Scientist: A glutamate sits at the centre of this site on a YtkA-like domain-containing protein, where two loops of a nanobody meet.

The target is: MTMDLFFPEDLTPRAAPEETRITELHAEPHPDRSRVRVNMEITPFQTRPYVDITLTDADGNEIATTSFVEPMTWKLEFTLHIRGKADPAGAYRLEARLYYPEGPAAEPVSYEFEIPKAE

The starting nanobody is: QVKLEESGGGLVQAGGSLRLSCAASERIFTRRALAWFRQAPGAEREFVAVISLFGDRTYYADSVKGRFTISRDNAKVTVYLQMNNLKREDTAVYFCAVPKSNNWPYFRYDPDYWGQGTQVTVSS

In silico complex, binder last:
Amino acid sequence: MTMDLFFPEDLTPRAAPEETRITELHAEPHPDRSRVRVNMEITPFQTRPYVDITLTDADGNEIATTSFVEPMTWKLEFTLHIRGKADPAGAYRLEARLYYPEGPAAEPVSYEFEIPKAE
Amino acid sequence: QVKLEESGGGLVQAGGSLRLSCAASERIFTRRALAWFRQAPGAEREFVAVISLFGDRTYYADSVKGRFTISRDNAKVTVYLQMNNLKREDTAVYFCAVPKSNNWPYFRYDPDYWGQGTQVTVSS
């Protein structure tokens, strides 16, 4: 068996800033109920965007935030931590806002999920 | 097993009102946005309305905007579709559905799960 290590030029069509948006956003609570694994996909882009991420609870409290400044890839995986709650159980809204400074901004994309009560 | 059960359909005069109910399993209700679709005789199913998990975001098809209201009642584990000022064009089987994605605003087309449907008939 011959393993052929090969890195072809990426021919994926790339979108201009005006057409670049979040295409998928998903959050999976960790079994320890203190972390959330996030998977985010972006339109393959010509120009690297900015992305602001906000996690809020059902009462509107900001639980976590993070930002990506000109990420090199359009598929990202990261972790957010649930802090400031004695009991993390409840509903949450994860929101991603993709934009270009002094340029276009895409419609925000959100994902709502639940952290269950402890057993 | 996903369980979505619609009720409240029936015959109503044009201009009248009707409220549809969708009882959902608690697992679906607490984790998913919920939607209504409808299918007129000889037509494809079409989107009617959707409500987010939090219940604070709603979106309506243009044909029903201003006349229909979607809501959710957490205590009864139920989603409602209040239909006012009904028209003959609203005659259809109405389906409760779970959108394919929990990503707002990507909530329409190709829902994961459907109920059995409830018939609404609007007479002149």

Numbering each chain sequentially, that glutamate is the target's E112. What surrounds it?

Colleague: The structures are computed, so every effect on binding is a prediction rather than a measurement. The binder's L53 and F54, in CDR2, and N102, in CDR3, hydrogen-bond to target E112. CDR1 reaches target E114, while CDR3 extends toward target residues 22 to 25. Mutations are always in the binder.

Scientist: Does S52F+L53M+F54I leave the target bound more firmly than the starting design does?

Colleague: No, far less firmly, by prediction. Originally, binder S52 grazes target R93 and E112, L53 rests against target E112 and F113, and F54 nestles among target residues including A58, A91, Y92 and R93. The mutant has no reliable placement. Losing the ring at 54 or crowding position 52 could be responsible.

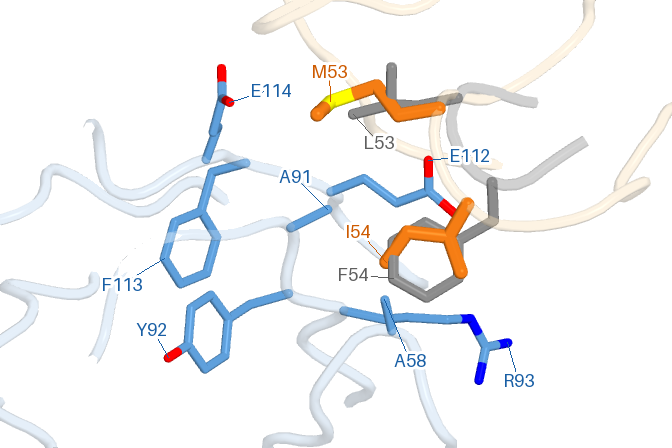
F54I and L53M near target A91, Y92, R93, E112 and F113, with old side chains gray, new ones orange and target residues blue. Dashes in these pictures mark polar contacts in a single prediction; the text follows the consensus of the predictions, so the two can differ.

Scientist: How would you characterise R57F+Y106D?

Colleague: Very unfavourable for predicted binding, with no dependable pose. Phenylalanine cannot reproduce binder R57's salt bridge to target E95 or its hydrogen bond to target S110. In CDR3, aspartate puts a charge where Y106 lies against target T23 and V109. Either change may hurt.

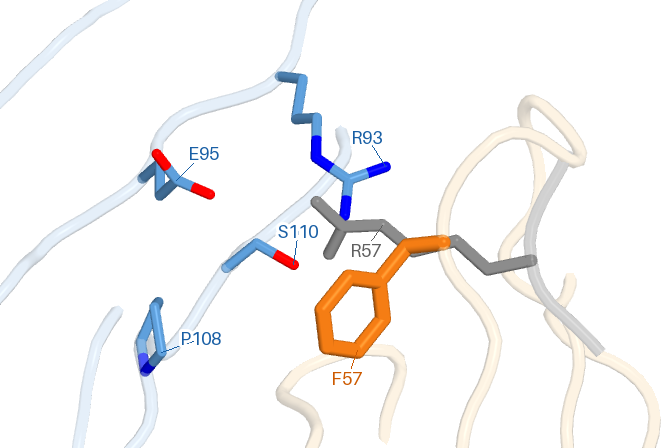
R57F beside target R93, E95, P108 and S110.

Scientist: Does F54V+D56T strengthen the hold?

Colleague: No, modelled binding gets weaker. Valine leaves the phenylalanine's niche for target E112 through E114, and threonine trades a salt bridge with target R93 for a hydrogen bond to target E112. Binder S52 and R57 also gain contacts with that glutamate, but L53 loses its own, and T30 releases target E114. The smaller side chains apparently let the loop shift.

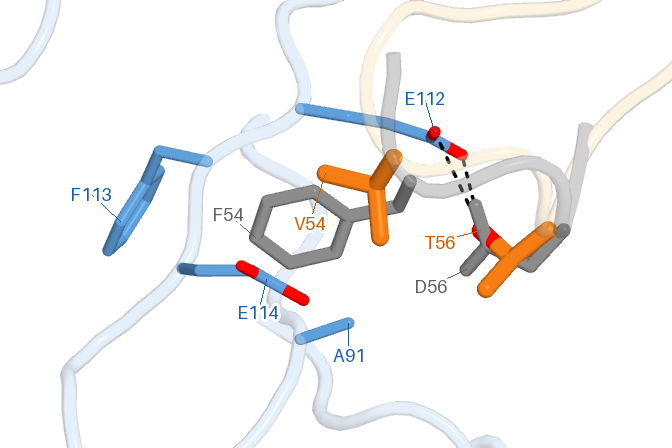
F54V+D56T near target A91 and E112 through E114, with the old binder laid onto the new pose.

Scientist: Does N103F+Y106N raise, lower or preserve binding?

Colleague: It raises predicted binding, making this mutant the running best. Binder N103 hydrogen-bonds to the backbone of target L25 and S110. Phenylalanine gives up those bonds but spreads across target T23, E24, L25 and V109. N106 drops the tyrosine's contacts, while R31 settles against target E114. Broader nonpolar contact plausibly outweighs the lost bonds, though neither mutation is isolated.

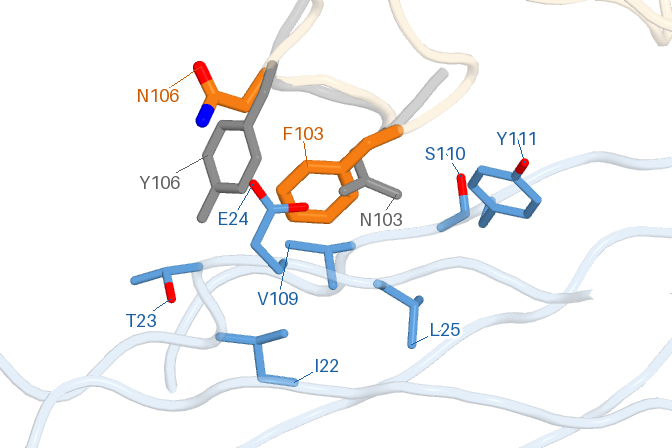
N103F+Y106N beside target I22 through L25 and V109 through Y111.

Scientist: Is the binder worse after R31L+N102P?

Colleague: Yes, it is expected to bind far worse, and its placement is uncertain. Leucine cannot keep binder R31's salt bridge to target E114. Proline removes the amide of N102, which lies against target Y111 and bonds to the backbone of target E112, and it may also bend CDR3.

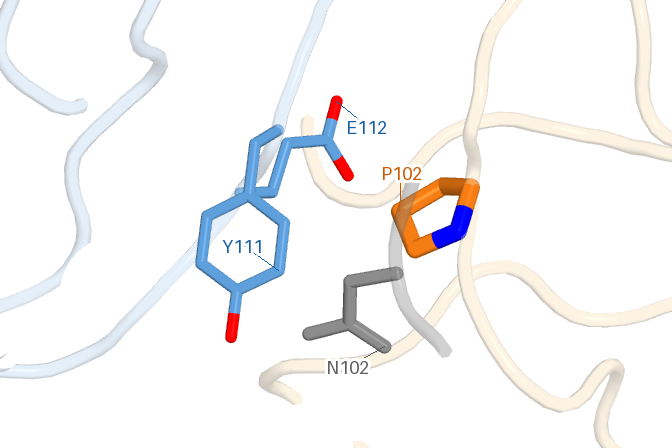
N102P beside target Y111 and E112.

Scientist: I'm curious whether L53W+W104F holds the target more firmly than the running best.

Colleague: Yes, more firmly in the predictions, and both mutations carry forward. W53 keeps leucine's contacts and also reaches target A91. F104 keeps the backbone-to-backbone hydrogen bond with target S110, which needs no particular ring. Binder F54 loses touch with target D57, and R57 loses its bond to target S110. The larger surface at 53 may compensate, but 104 could contribute too.

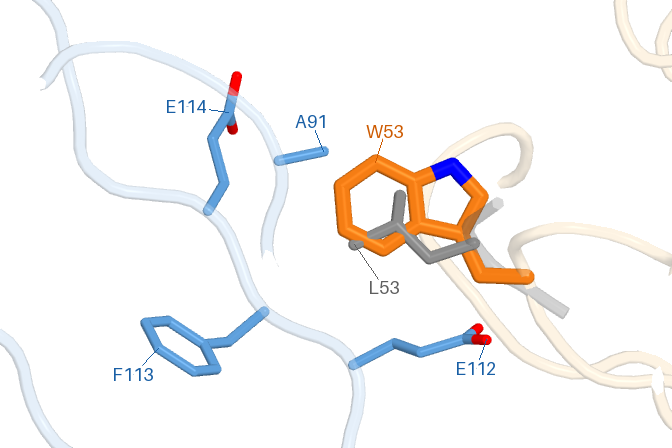
L53W beside target A91, E112, F113 and E114.

Scientist: What is the effect of W53L+F103L?

Colleague: Unfavourable: computed binding suffers greatly. Position 53 loses target A91. F103, by now spanning target I22 through L25 and V109, gives way to a leucine reaching only target L25 and V109. Binder R57 regains its bond to target S110, which seems poor compensation for two aromatic surfaces.

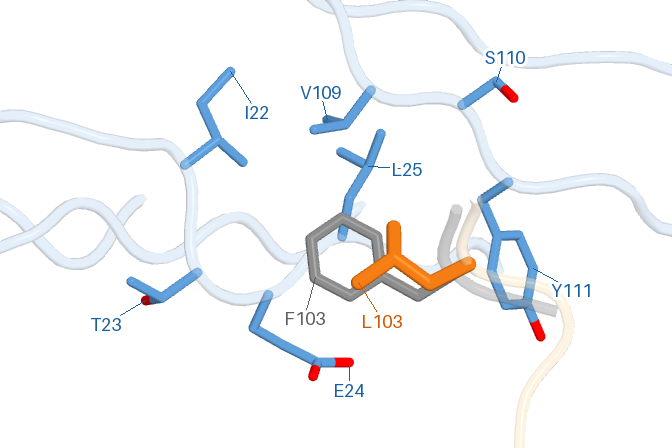
F103L beside target I22 through L25 and V109.

Scientist: Does F54E+N102Y strengthen the grip?

Colleague: No, predicted binding gets much weaker, and no convincing pose emerges. Glutamate puts a negative charge in the ring's niche, beside target E112. Tyrosine replaces the compact amide bonded to that residue's backbone. Repulsion and crowding are both plausible.

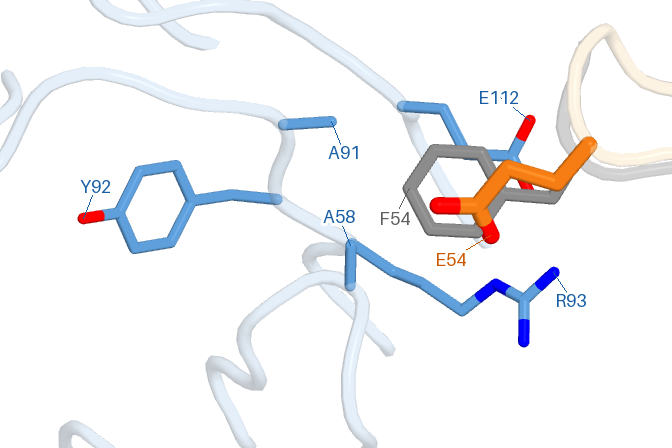
F54E near target A58, A91, Y92, R93 and E112, with the mutant laid onto the earlier design's pose.

Scientist: Which way does F54Y+F103L move binding?

Colleague: It lowers predicted binding sharply, leaving no trustworthy pose. Tyrosine adds a hydroxyl that the niche around target A91 and Y92 may not accommodate. However, leucine at 103 also appears in an earlier losing mutant, so tyrosine cannot be singled out.

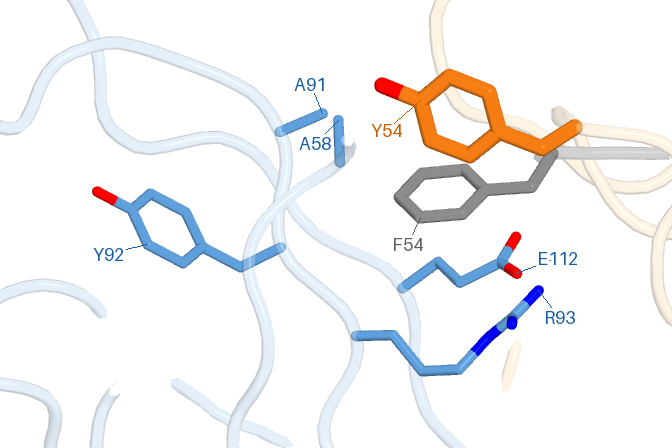
F54Y near target A58, A91, Y92 and R93, with the mutant laid onto the earlier design's pose.

Scientist: Does R31Y+S101F make a worse binder?

Colleague: Yes, far worse by prediction, without a settled placement. Tyrosine removes the positive charge facing target E114. Binder S101, in CDR3, only brushes target Y111, and there may be no room for phenylalanine there.

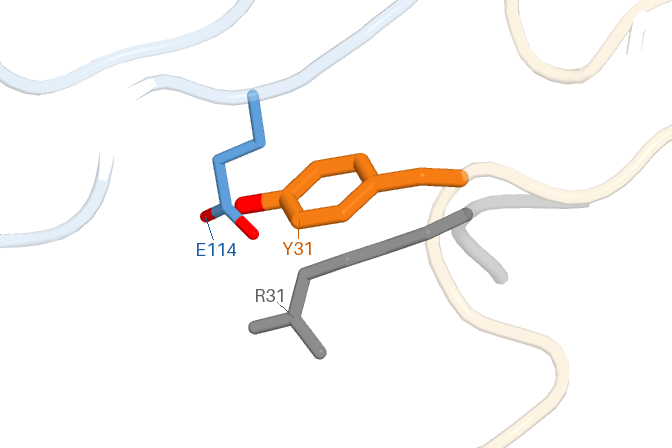
R31Y beside target E114, with the mutant laid onto the earlier design's pose.

Scientist: Would R31K+F103I+N106Y leave the target more firmly bound?

Colleague: No, much less firmly in the model. Lysine preserves the salt bridge to target E114, but isoleucine loses target I22 and T23. The restored tyrosine leans on target R21 and V109. Reduced coverage at 103 is a reasonable suspect, though 106 may share the blame.

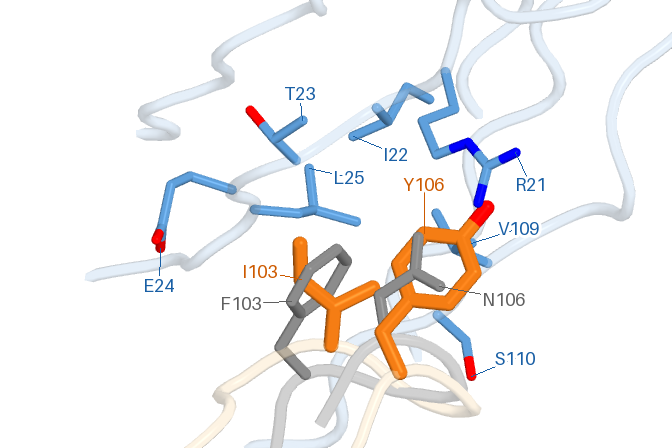
F103I and N106Y near target R21 through L25 and V109.

Scientist: Characterise D56E+N102K for me.

Colleague: Strongly unfavourable for computed binding, and the pose is unresolved. Glutamate keeps binder D56's charge, but its length could disturb the pairing with target R93 or increase repulsion from target E112. Lysine is probably a poor substitute for N102's short amide beside the target backbone.

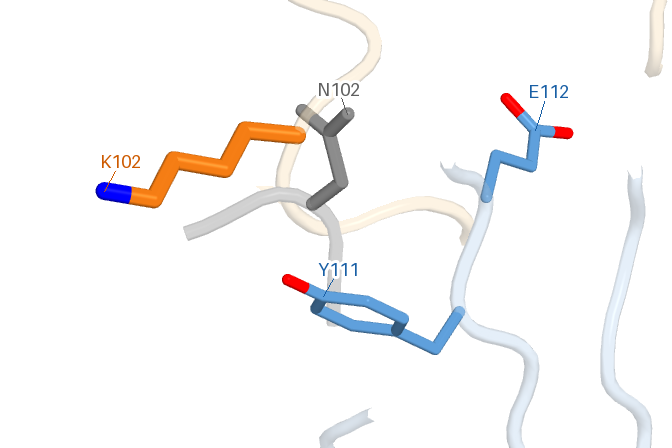
N102K beside target Y111 and E112.

Scientist: Does T30S+R31K+L34N strengthen binding?

Colleague: Yes, it strengthens predicted binding, and this CDR1 mutant becomes the running best. Lysine touches and pairs with target E114 just as arginine does. Positions 30 and 34 have no lasting target contact before or after. The contacts don't explain the gain.

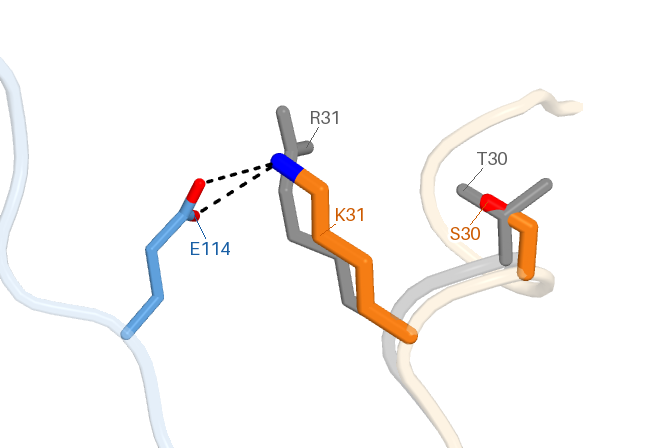
R31K and T30S near target E114.

Scientist: Does R108G+D110E raise, lower or preserve binding?

Colleague: It roughly preserves predicted binding, so the running best stays. Neither CDR3 position engages the target consistently in either form, which fits a neutral result.

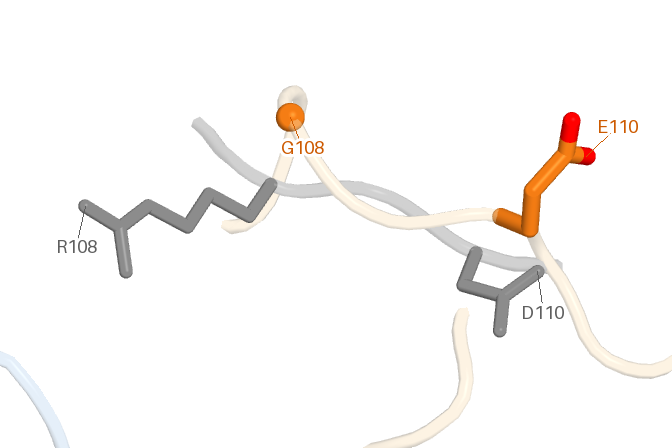
R108G+D110E, with no target residue close enough to be drawn.

Scientist: Is N106Y+R108G worse than the running best?

Colleague: Yes, predicted binding is far worse, with no credible pose. Neither position has steady target contact beforehand, so lost contacts don't explain it. R108G is tolerated alongside D110E, which casts suspicion on tyrosine. Yet the starting design accommodates Y106, so any harm presumably depends on neighbours such as F103 or G108.

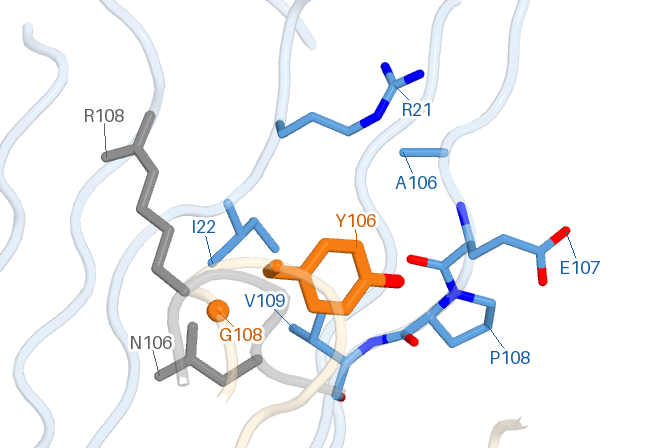
N106Y+R108G near target R21, I22 and A106 through V109, with the mutant laid onto the earlier design's pose.

Scientist: Is the target held more firmly with R57Y+F103N?

Colleague: No, far less firmly, according to predictions that cannot place it reliably. Tyrosine forfeits the salt bridge to target E95, and asparagine removes the ring covering target I22 through L25. Both CDR2 and CDR3 may lose their footing.

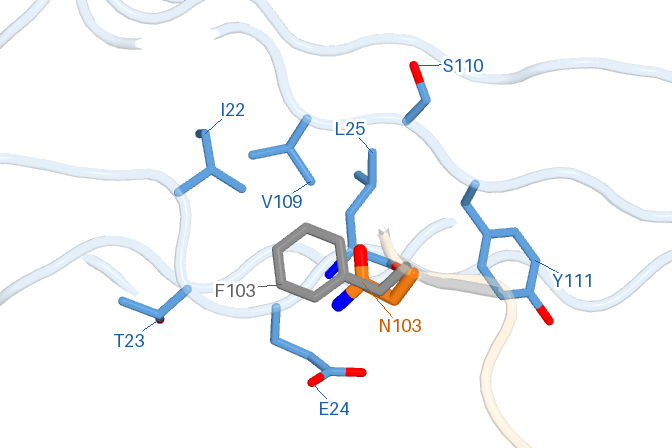
F103N beside target I22 through L25 and V109.

Scientist: What effect does F54N+R57E have?

Colleague: A very unfavourable one on modelled binding, with no clear pose. A small polar amide replaces the ring against target A91, Y92 and R93. Reversing the charge at 57 probably turns attraction to target E95 into repulsion, even with target R93 nearby.

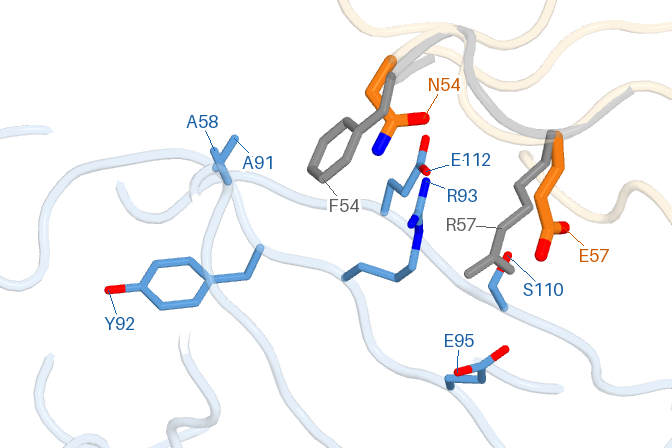
F54N+R57E near target A91, Y92, R93, E95 and E112, with the mutant laid onto the earlier design's pose.

Scientist: Does S52K+R57Y tighten the hold?

Colleague: No, expected binding gets much weaker, and the placement is doubtful. Lysine brings length and positive charge where serine only skims target R93 and E112. Tyrosine again removes the charged partner of target E95. Every mutant replacing R57 fares badly, although each carries another mutation.

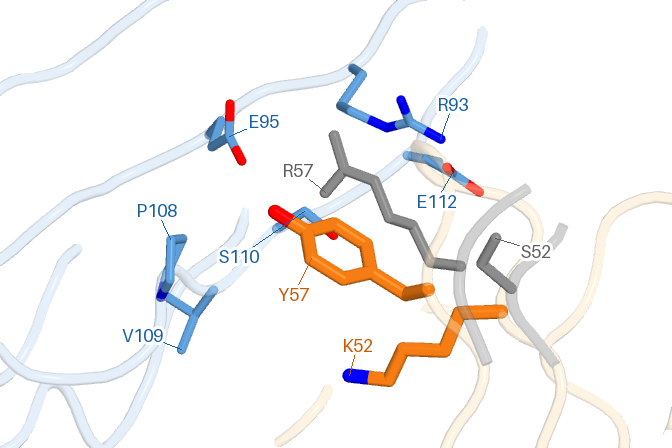
S52K+R57Y near target R93, E95, S110 and E112, with the mutant laid onto the earlier design's pose.

Scientist: Which design is best overall?

Colleague: The one carrying T30S+R31K+L34N+L53W+N103F+W104F+Y106N. It is predicted to bind far better than the start, with a confidently modelled interface.

Its sequence is: QVKLEESGGGLVQAGGSLRLSCAASERIFSKRANAWFRQAPGAEREFVAVISWFGDRTYYADSVKGRFTISRDNAKVTVYLQMNNLKREDTAVYFCAVPKSNFFPNFRYDPDYWGQGTQVTVSS

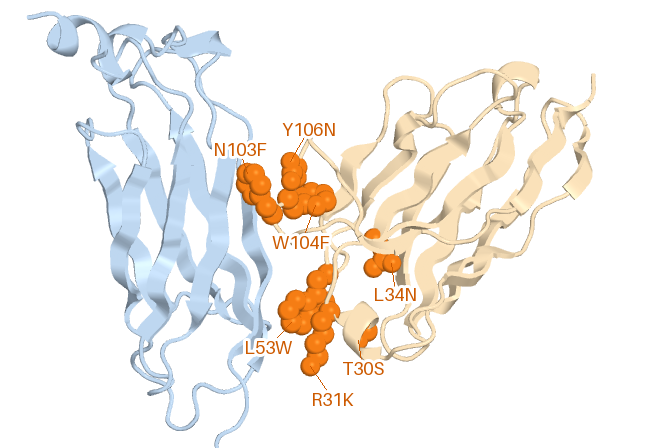
The whole final complex, with the target pale blue, the binder pale orange and side chains that differ from the start as orange spheres.

Scientist: So what does this target want from a binder?

Colleague: The predictions favour broad aromatic side chains on two patches: W53 and F54 around target A91 and E112, and F103 across target I22 through L25 and V109. Between them, N102's compact amide and the backbone at 104 hydrogen-bond to the target's strand, while P105 rests on target V109. Matching charges complete the interface, with K31 pairing with target E114, D56 with target R93, and R57 with target E95.

They disfavour smaller side chains at the aromatic positions, losing the positive charge at 31 or 57, replacing N102, adding bulk at 52 or 101, and restoring tyrosine at 106. Because the mutations come in combinations, each preference for a single position remains an inference.